# Interface replacements in a minibinder against a Kp4 domain protein

The target is a killer toxin Kp4 domain-containing protein from Leotiomycetes.

Target sequence: MQFPLFAAAVAIFATGAVARNCKEDIYYCGYNLLSVGNYANQIQDAMAAVGRGGQDSSDVVFLCLGGSNGDIKFDEQCSGDCVDAGTDKSDHC

Starting minibinder: GLEELFRELEKYLIFLLEQAESIIDVLFALQIFGNKMNEVLDEELERMKREAGSEEEAAAAEARVEAVFKRLKRRARKLRKRKVRRLRRAAA

Backbone model:
Amino acid sequence: MQFPLFAAAVAIFATGAVARNCKEDIYYCGYNLLSVGNYANQIQDAMAAVGRGGQDSSDVVFLCLGGSNGDIKFDEQCSGDCVDAGTDKSDHC
Amino acid sequence: GLEELFRELEKYLIFLLEQAESIIDVLFALQIFGNKMNEVLDEELERMKREAGSEEEAAAAEARVEAVFKRLKRRARKLRKRKVRRLRRAAA
């Protein structure tokens, strides 16, 4: 029987942490997005889109654009610490 | 308890960052840590709420777990900054 494929499919469905989408029109610190959901790839893409590929994103502010995938956009590089404003509030520099 | 989980999660964070060899590695290491932190602390919160004998005890459990999330996020930011500085010096 070829049920190893079903076991693998079940493992794929039961991926790591429960991913959540960021909230539309809320700003997020880069470090904060990594505790919200699976944003590492989106962060990398958003940084690359503004010519900052490979740079540290932890104190960058991203805007949540919404949608089913929780798309984000680079907004601002903080000169110092990016501030976590708490649940459902926009983070800021 | 929660203090023990904090120490174990901190050890895991240090281990993940130690393995990183680039800024992009650090980003994905922190994604892995964020997922594990959420899993472990959500499970512990669920256990604490099952054992709570009142709504007040359940609310206190939520507040205590939230405080641990905040401590871990602060710790991760400090360790990330140190690791990024080391990687930049190594690349210079």

All structures and binding effects described here, however plausible, are predictions rather than measurements.

## The helix 2 face and neighboring helix 3

The binder mutant F28→V + Q31→P + M37→H + K73→L is computed to be strongly unfavorable. In the starting design, binder Q31 hydrogen-bonds to the backbone of target L34, G37, Y39 and A40, while binder K73 pairs with target D84. Proline cannot make those bonds and may distort helix 2, but no reliable complex emerges to separate the effects.

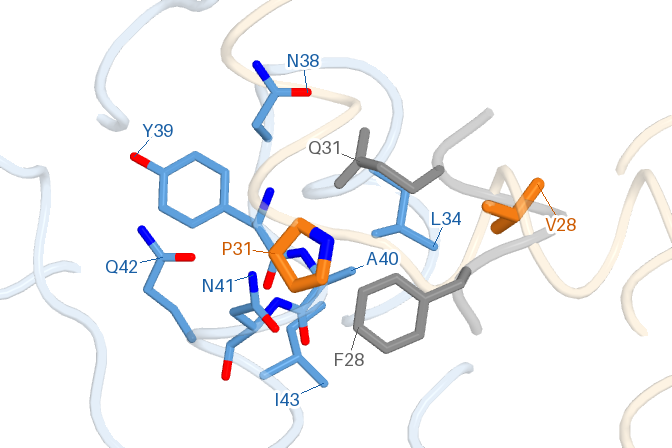
Q31→P and F28→V overlaid on the earlier pose, with old side chains gray, new ones orange and target residues, including L34, A40 and N41, blue. Dashes in these pictures mark polar contacts in a single prediction; the text counts only contacts that most of the models share.

With I23→Y + L27→W + L30→M + G34→L, the modelled interaction gets much weaker. Binder L27 originally rests against target L34, A40 and I43, and binder I23 against the target's G54–D56 loop. All the new side chains could crowd this face of helix 2, although the mutant's placement is too uncertain to confirm a clash.

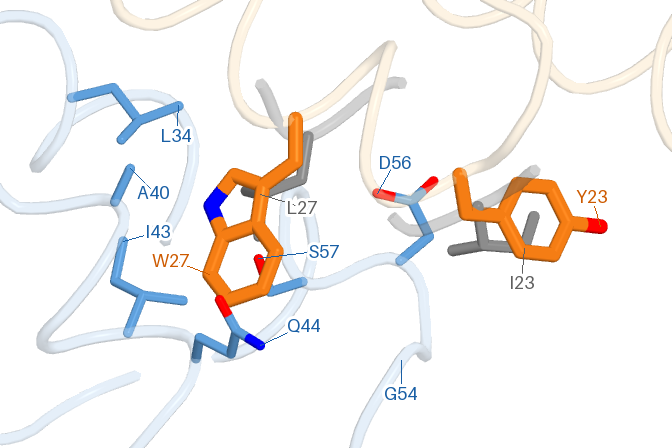
L27→W and I23→Y beside target L34, A40, I43 and D56.

L27→I + F28→Y is also computed to be highly unfavorable. Binder F28 lies against target A40 and N41, and tyrosine adds hydrogen bonds to target N41 and Q44. However, the binder shifts, its residue 27 loses target I43, and its I23 leaves target G54 and Q55. The new bonds apparently fail to compensate for lost packing.

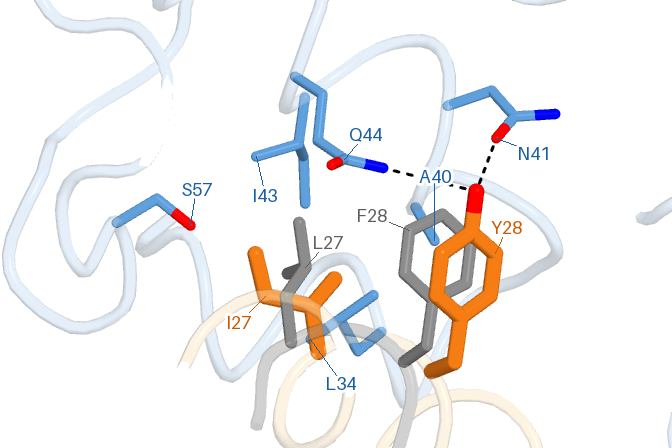
L27→I and F28→Y with target A40, N41, I43 and Q44.

I23→V + F28→T + Q31→M + K81→Y greatly weakens the modelled interaction, leaving no dependable pose. Methionine approximates glutamine's size but lacks the amide that bonds to the target backbone, and tyrosine cannot reproduce the salt bridge from binder K81 to target D81. Either loss could matter, as could the smaller side chains at 23 and 28.

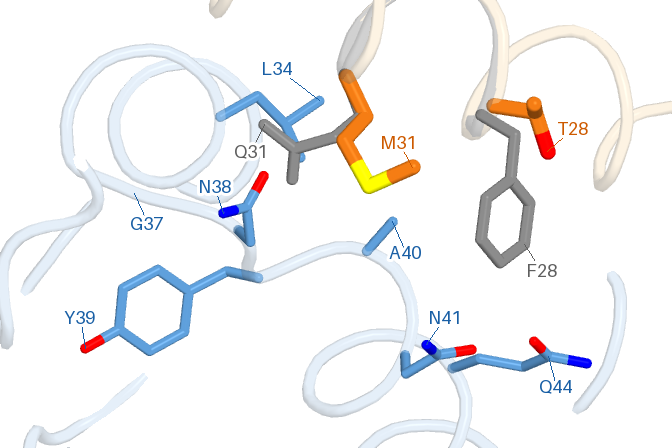
Q31→M and F28→T overlaid on the earlier pose, near target G37, Y39 and A40.

M37→F + R77→P is computed to be very unfavorable. Binder M37 only grazes target S35, whereas R77 on helix 3 lies against target Y31 and forms salt bridges with target D59 and D81. Proline removes that charge and probably disrupts the helix, which could explain why no bound arrangement is predicted with confidence.

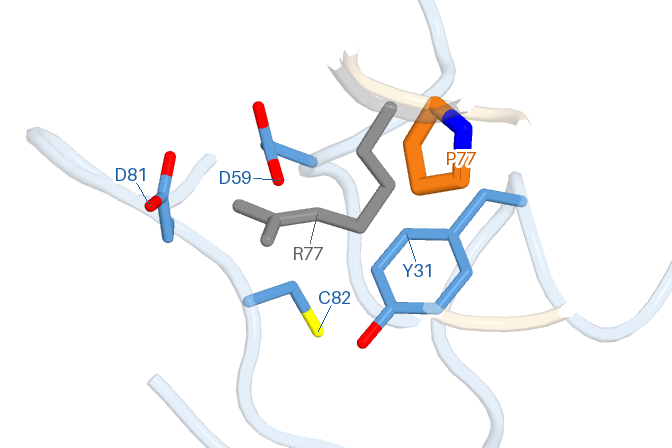
R77→P beside target Y31, D59 and D81.

The modelled interaction becomes far weaker with F28→T + L30→W. Threonine removes the ring that covers target A40 and N41, while tryptophan adds bulk where binder L30 just reaches target L34. Lost packing and crowding are both plausible, but the mutant has no trustworthy pose.

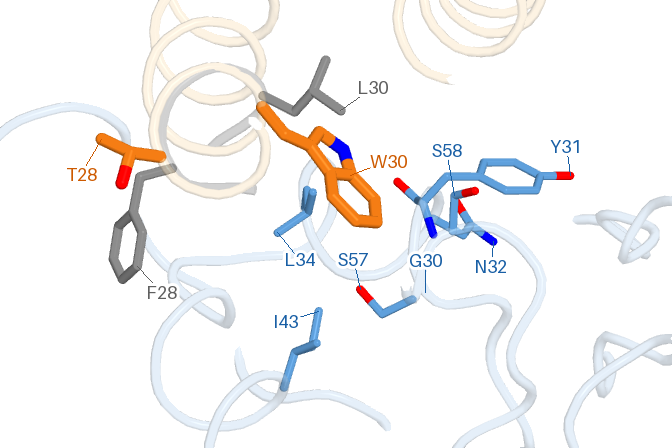
L30→W and F28→T overlaid on the earlier pose, near target Y31, L34 and I43.

## Helix 3 and the acidic loops

I23→R + R77→V is computed to be unfavorable. Arginine at binder position 23 loses contact with the target's G54–D56 loop. Valine at 77 still touches target Y31 but cannot form the salt bridges, and the binder shifts. Both replacements remove contacts, so either may contribute.

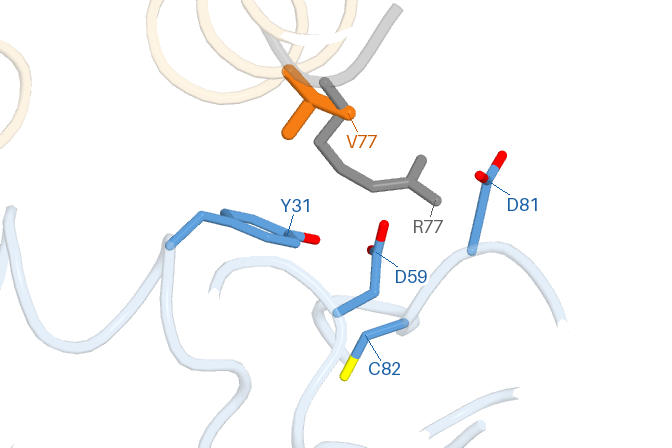
R77→V with target Y31, D59 and D81.

For I23→V + F28→L + R77→Y + R88→M, the modelled interaction gets weaker. Binder Y77 retains target Y31 and exchanges the salt bridges to target D59 and D81 for hydrogen bonds. Binder V23 keeps only target D56, and L28 scarcely reaches target A40. Lost charge pairing and thinner packing are both likely costs.

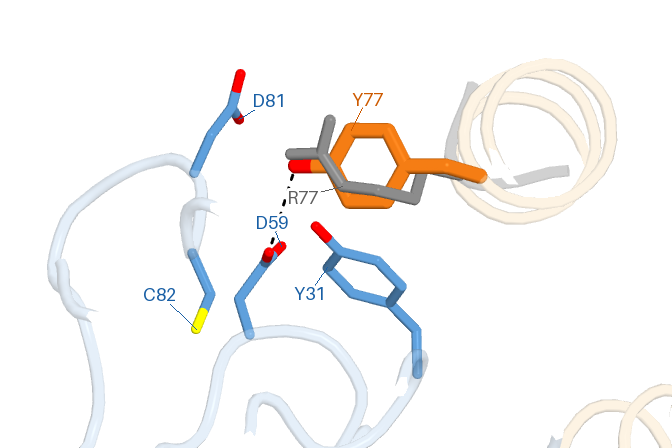
R77→Y next to target Y31, D59 and D81.

## The interface rim

E4→R + G34→A is computed to be favorable and becomes the best design so far. Binder position 4 makes no lasting target contact in either form. Alanine at 34 settles against target L34, which glycine hardly reached, and generally suits a helix better, making it the likelier contributor. As the pose adjusts, binder R80 gains a salt bridge to target D59 and binder K73 loses its bridge to target D84.

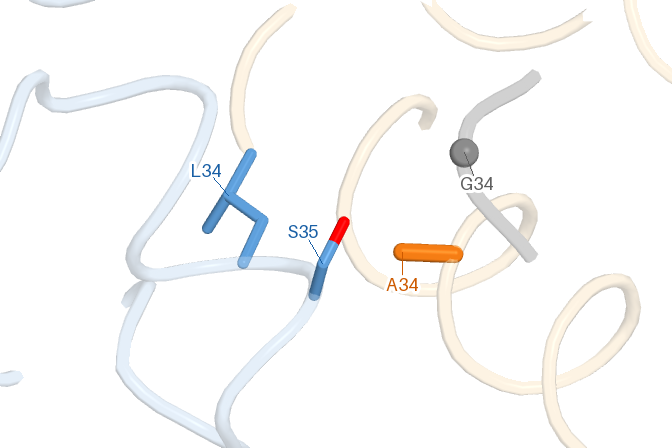
G34→A beside target L34 and S35.

Adding K36→Y + V40→K + E57→A + V84→I leaves the modelled interaction essentially unchanged, and the mutant is not kept. Binder I84 meets target D56 just as valine does, suggesting room for a slightly larger aliphatic group. Position 36 loses its contact with target L5, while 40 and 57 remain unengaged.

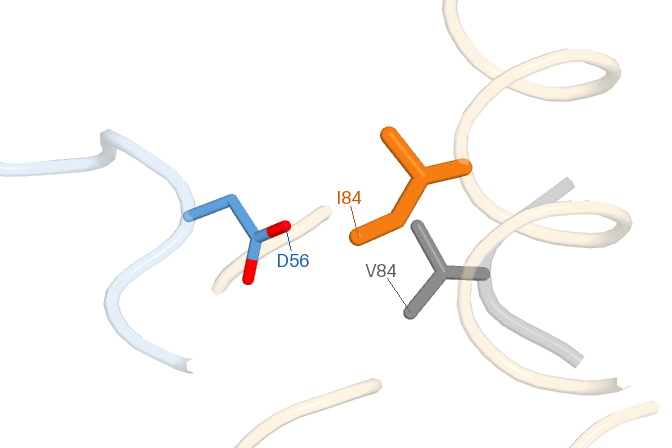
V84→I beside target D56.

I24→V + E39→L is computed to be roughly neutral and is also set aside. Binder I24 contacts target Q44 and G54, which the shorter valine only brushes, so this packing appears dispensable. Neither side chain at binder position 39 holds a target contact.

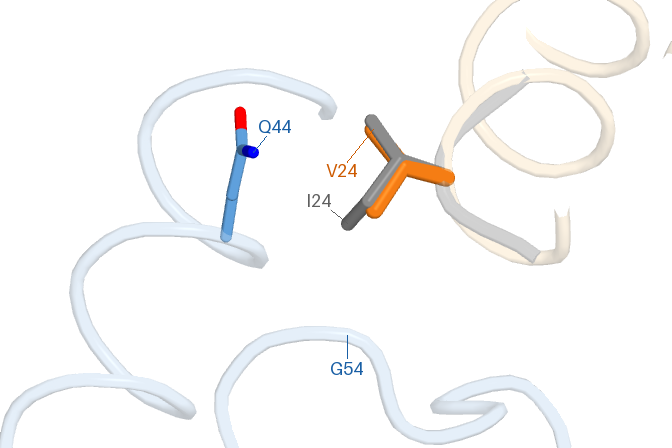
I24→V with target Q44 and G54.

The modelled interaction weakens with F15→W + I32→V + E39→A + V84→A. Of these binder positions, only 84 has a persistent target contact, with D56, and alanine loses it. Since isoleucine is tolerated there, insufficient bulk is a reasonable explanation, although the other replacements could affect the binder's fold.

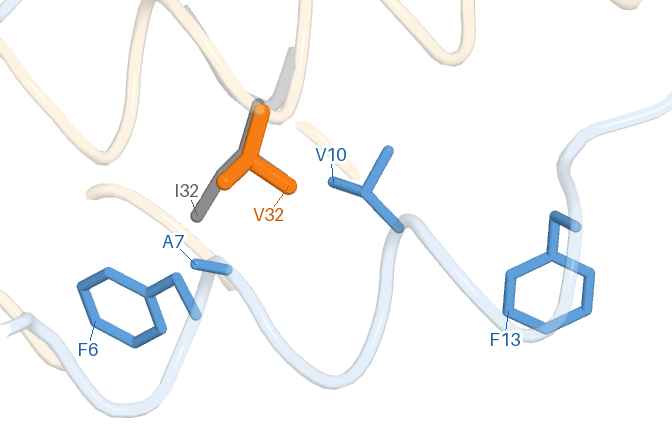
I32→V with target F6, A7, V10 and F13.

I24→T + D25→G + N38→H + K78→E makes the modelled interaction stronger, and all four replacements are carried forward. Binder H38 preserves the hydrogen bond to the backbone of target S35 and adds packing against that residue. Binder T24 only skims target Q44 and G54, while F28 reaches Q44 in the shifted pose. Positions 25 and 78 have no stable target partners, and no single replacement can be credited.

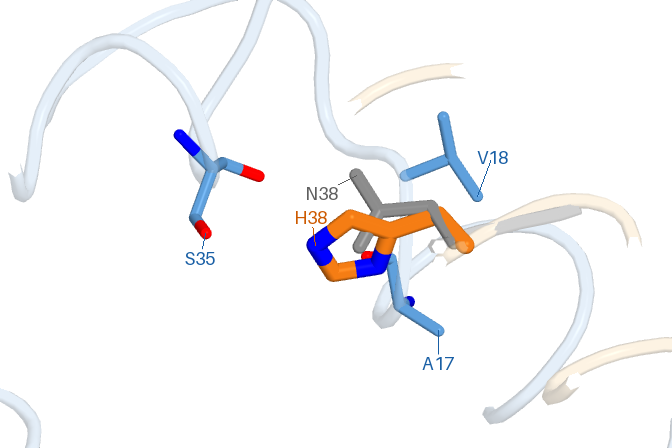
N38→H near target A17, V18 and S35, with the old binder overlaid on the new pose.

## The central patch and its flanks

L27→I + R88→H is computed to be about neutral against the best design so far and is not retained. Binder H88 gives up a marginal contact with target D56. This time, binder I27 keeps target L34, A40 and I43 and adds Q44. The earlier penalty for L27→I + F28→Y may therefore reflect the tyrosine or the combination, although the surrounding sequence also differs.

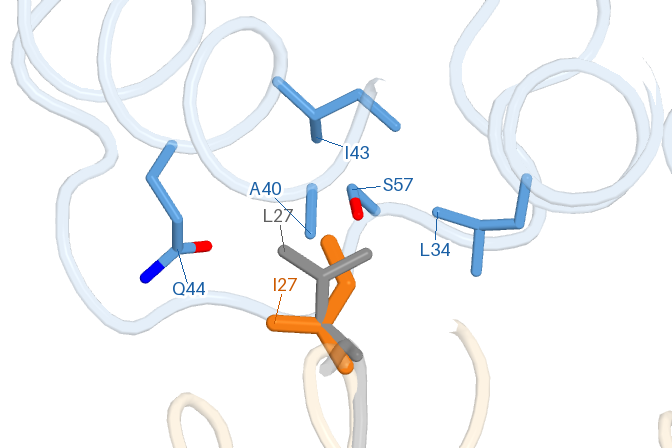
L27→I among target L34, A40, I43 and Q44.

With Q31→F + E43→N + K49→E + E55→N, the modelled interaction weakens sharply and no credible complex forms. Among the replaced binder residues, only Q31 consistently engages the target. A phenyl ring offers the target backbone no equivalent hydrogen bonds, which probably accounts for much of the loss.

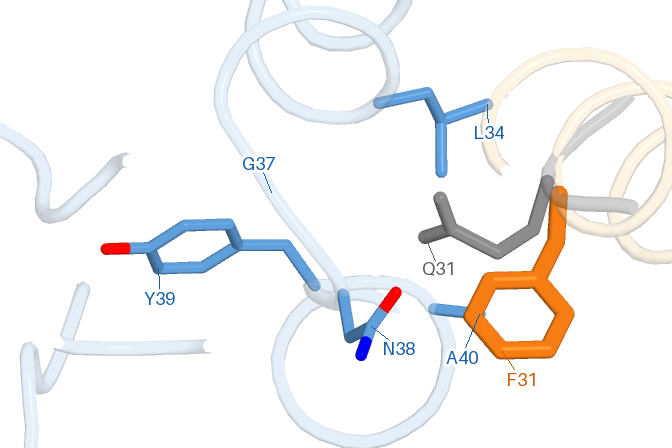
Q31→F beside target L34, G37, Y39 and A40.

Q31→R + L45→R + E51→R + A58→G is likewise computed to be strongly unfavorable, with an unresolved pose. Binder Q31 is again the only contact residue replaced. Arginine donates hydrogen bonds but is longer and lacks glutamine's acceptor oxygen, suggesting that polarity alone is insufficient. Effects of the other replacements on the fold remain possible.

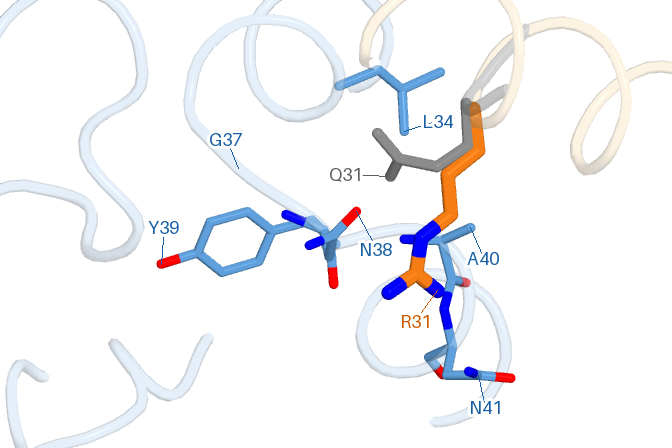
Q31→R overlaid on the earlier pose, near target L34, G37, Y39 and A40.

L30→Y + K73→Q produces no appreciable change in the modelled interaction and is not adopted. Both binder positions previously touch the target only lightly. Y30 now leans on target L34, and Q73 contacts target Y31 and hydrogen-bonds to target S35. These gains may be offset as binder A34 leaves target L34 and binder R80 loses target D59.

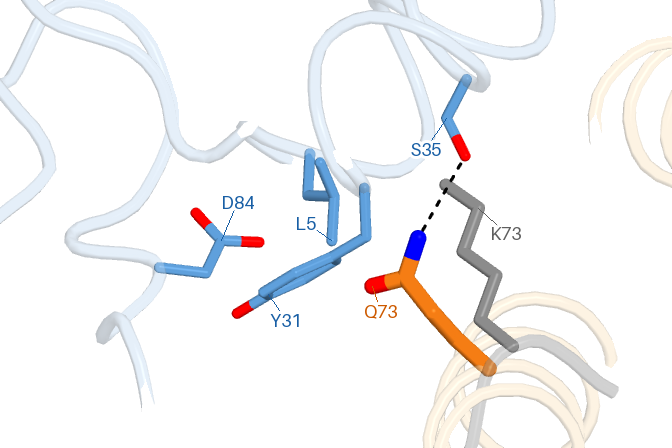
K73→Q with target Y31, S35 and D84.

F6→Y + F15→Y + A20→P + H38→N is computed to be favorable, giving a new best design so far. The restored binder N38 keeps the backbone bond to target S35 without histidine's packing, and the other replaced positions make no sustained target contact. After a shift, binder F69 meets target S35 and binder K73 regains target N32 and D84, while R80 loses its bridge to target D59. Proline might stiffen the loop before helix 2, but the contacts do not identify a cause.

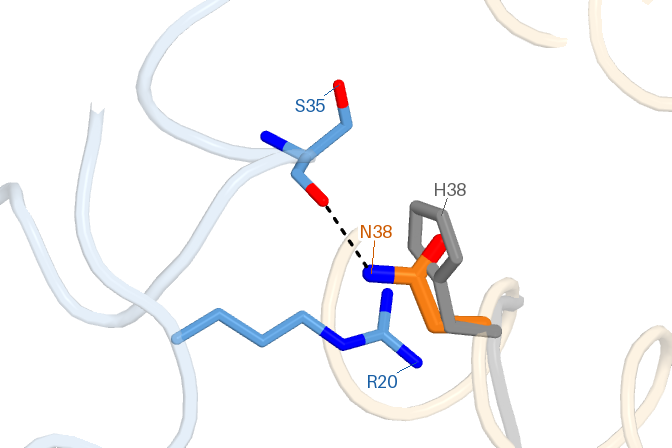
H38→N near target R20 and S35, with the old binder overlaid on the new pose.

The modelled interaction gets much weaker with L27→N + K36→Y + F69→K + K81→R. Binder N27 gains a hydrogen bond to target S57 but loses target I43, consistent with a polar group fitting poorly in a nonpolar patch. Binder K69 loses target S35, and Q31 loses its bond to the backbone of target L34, so the cost may be shared. Binder R81 preserves the bridge to target D81, and Y36 has no regular partner.

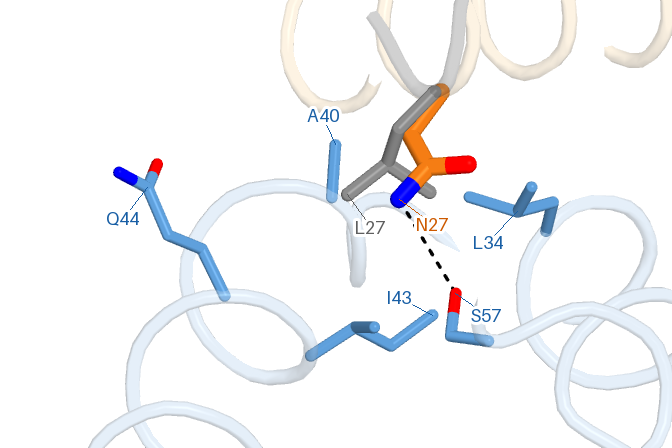
L27→N among target L34, A40, I43 and S57.

## The interface as a whole

The best design overall carries E4→R + F6→Y + F15→Y + A20→P + I24→T + D25→G + G34→A + K78→E, with position 38 back to asparagine. Its interface is confidently predicted, and its modelled interaction is much stronger than that of the starting design.

Final minibinder: GLERLYRELEKYLIYLLEQPESITGVLFALQIFANKMNEVLDEELERMKREAGSEEEAAAAEARVEAVFKRLKRRARELRKRKVRRLRRAAA

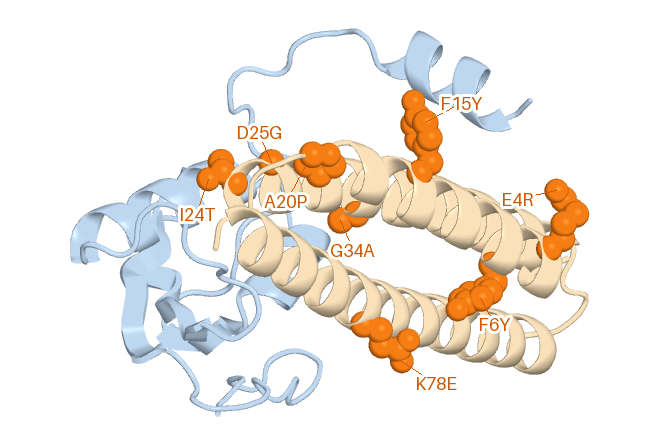
The final complex, with the target pale blue, the binder pale orange and side chains that differ from the start as orange spheres.

On binder helix 2, the predictions favor glutamine at 31 to bond with the backbone of target L34, G37, Y39 and A40. Around it they favor nonpolar packing: leucine or possibly isoleucine at 27 against target L34, A40 and I43, phenylalanine at 28, isoleucine at 23 and a small alanine at 34. Binder N35 hydrogen-bonds to target N38, and either asparagine or histidine at binder position 38 bonds to target S35.

On helix 3, they favor positive charges facing the target's acidic loops, with binder K73, R77, R80 and K81 complementing the patch formed by target D56, D59, D81 and D84. Binder F69 and valine or isoleucine at 84 add packing.

The predictions disfavor mutants that replace Q31, F28 or R77, put proline within the contacting helices, or place a polar or very bulky residue at 27. Because every mutant combines replacements, these preferences are inferences. The favorable mutants all leave the central residues intact and vary the rim or positions outside the interface.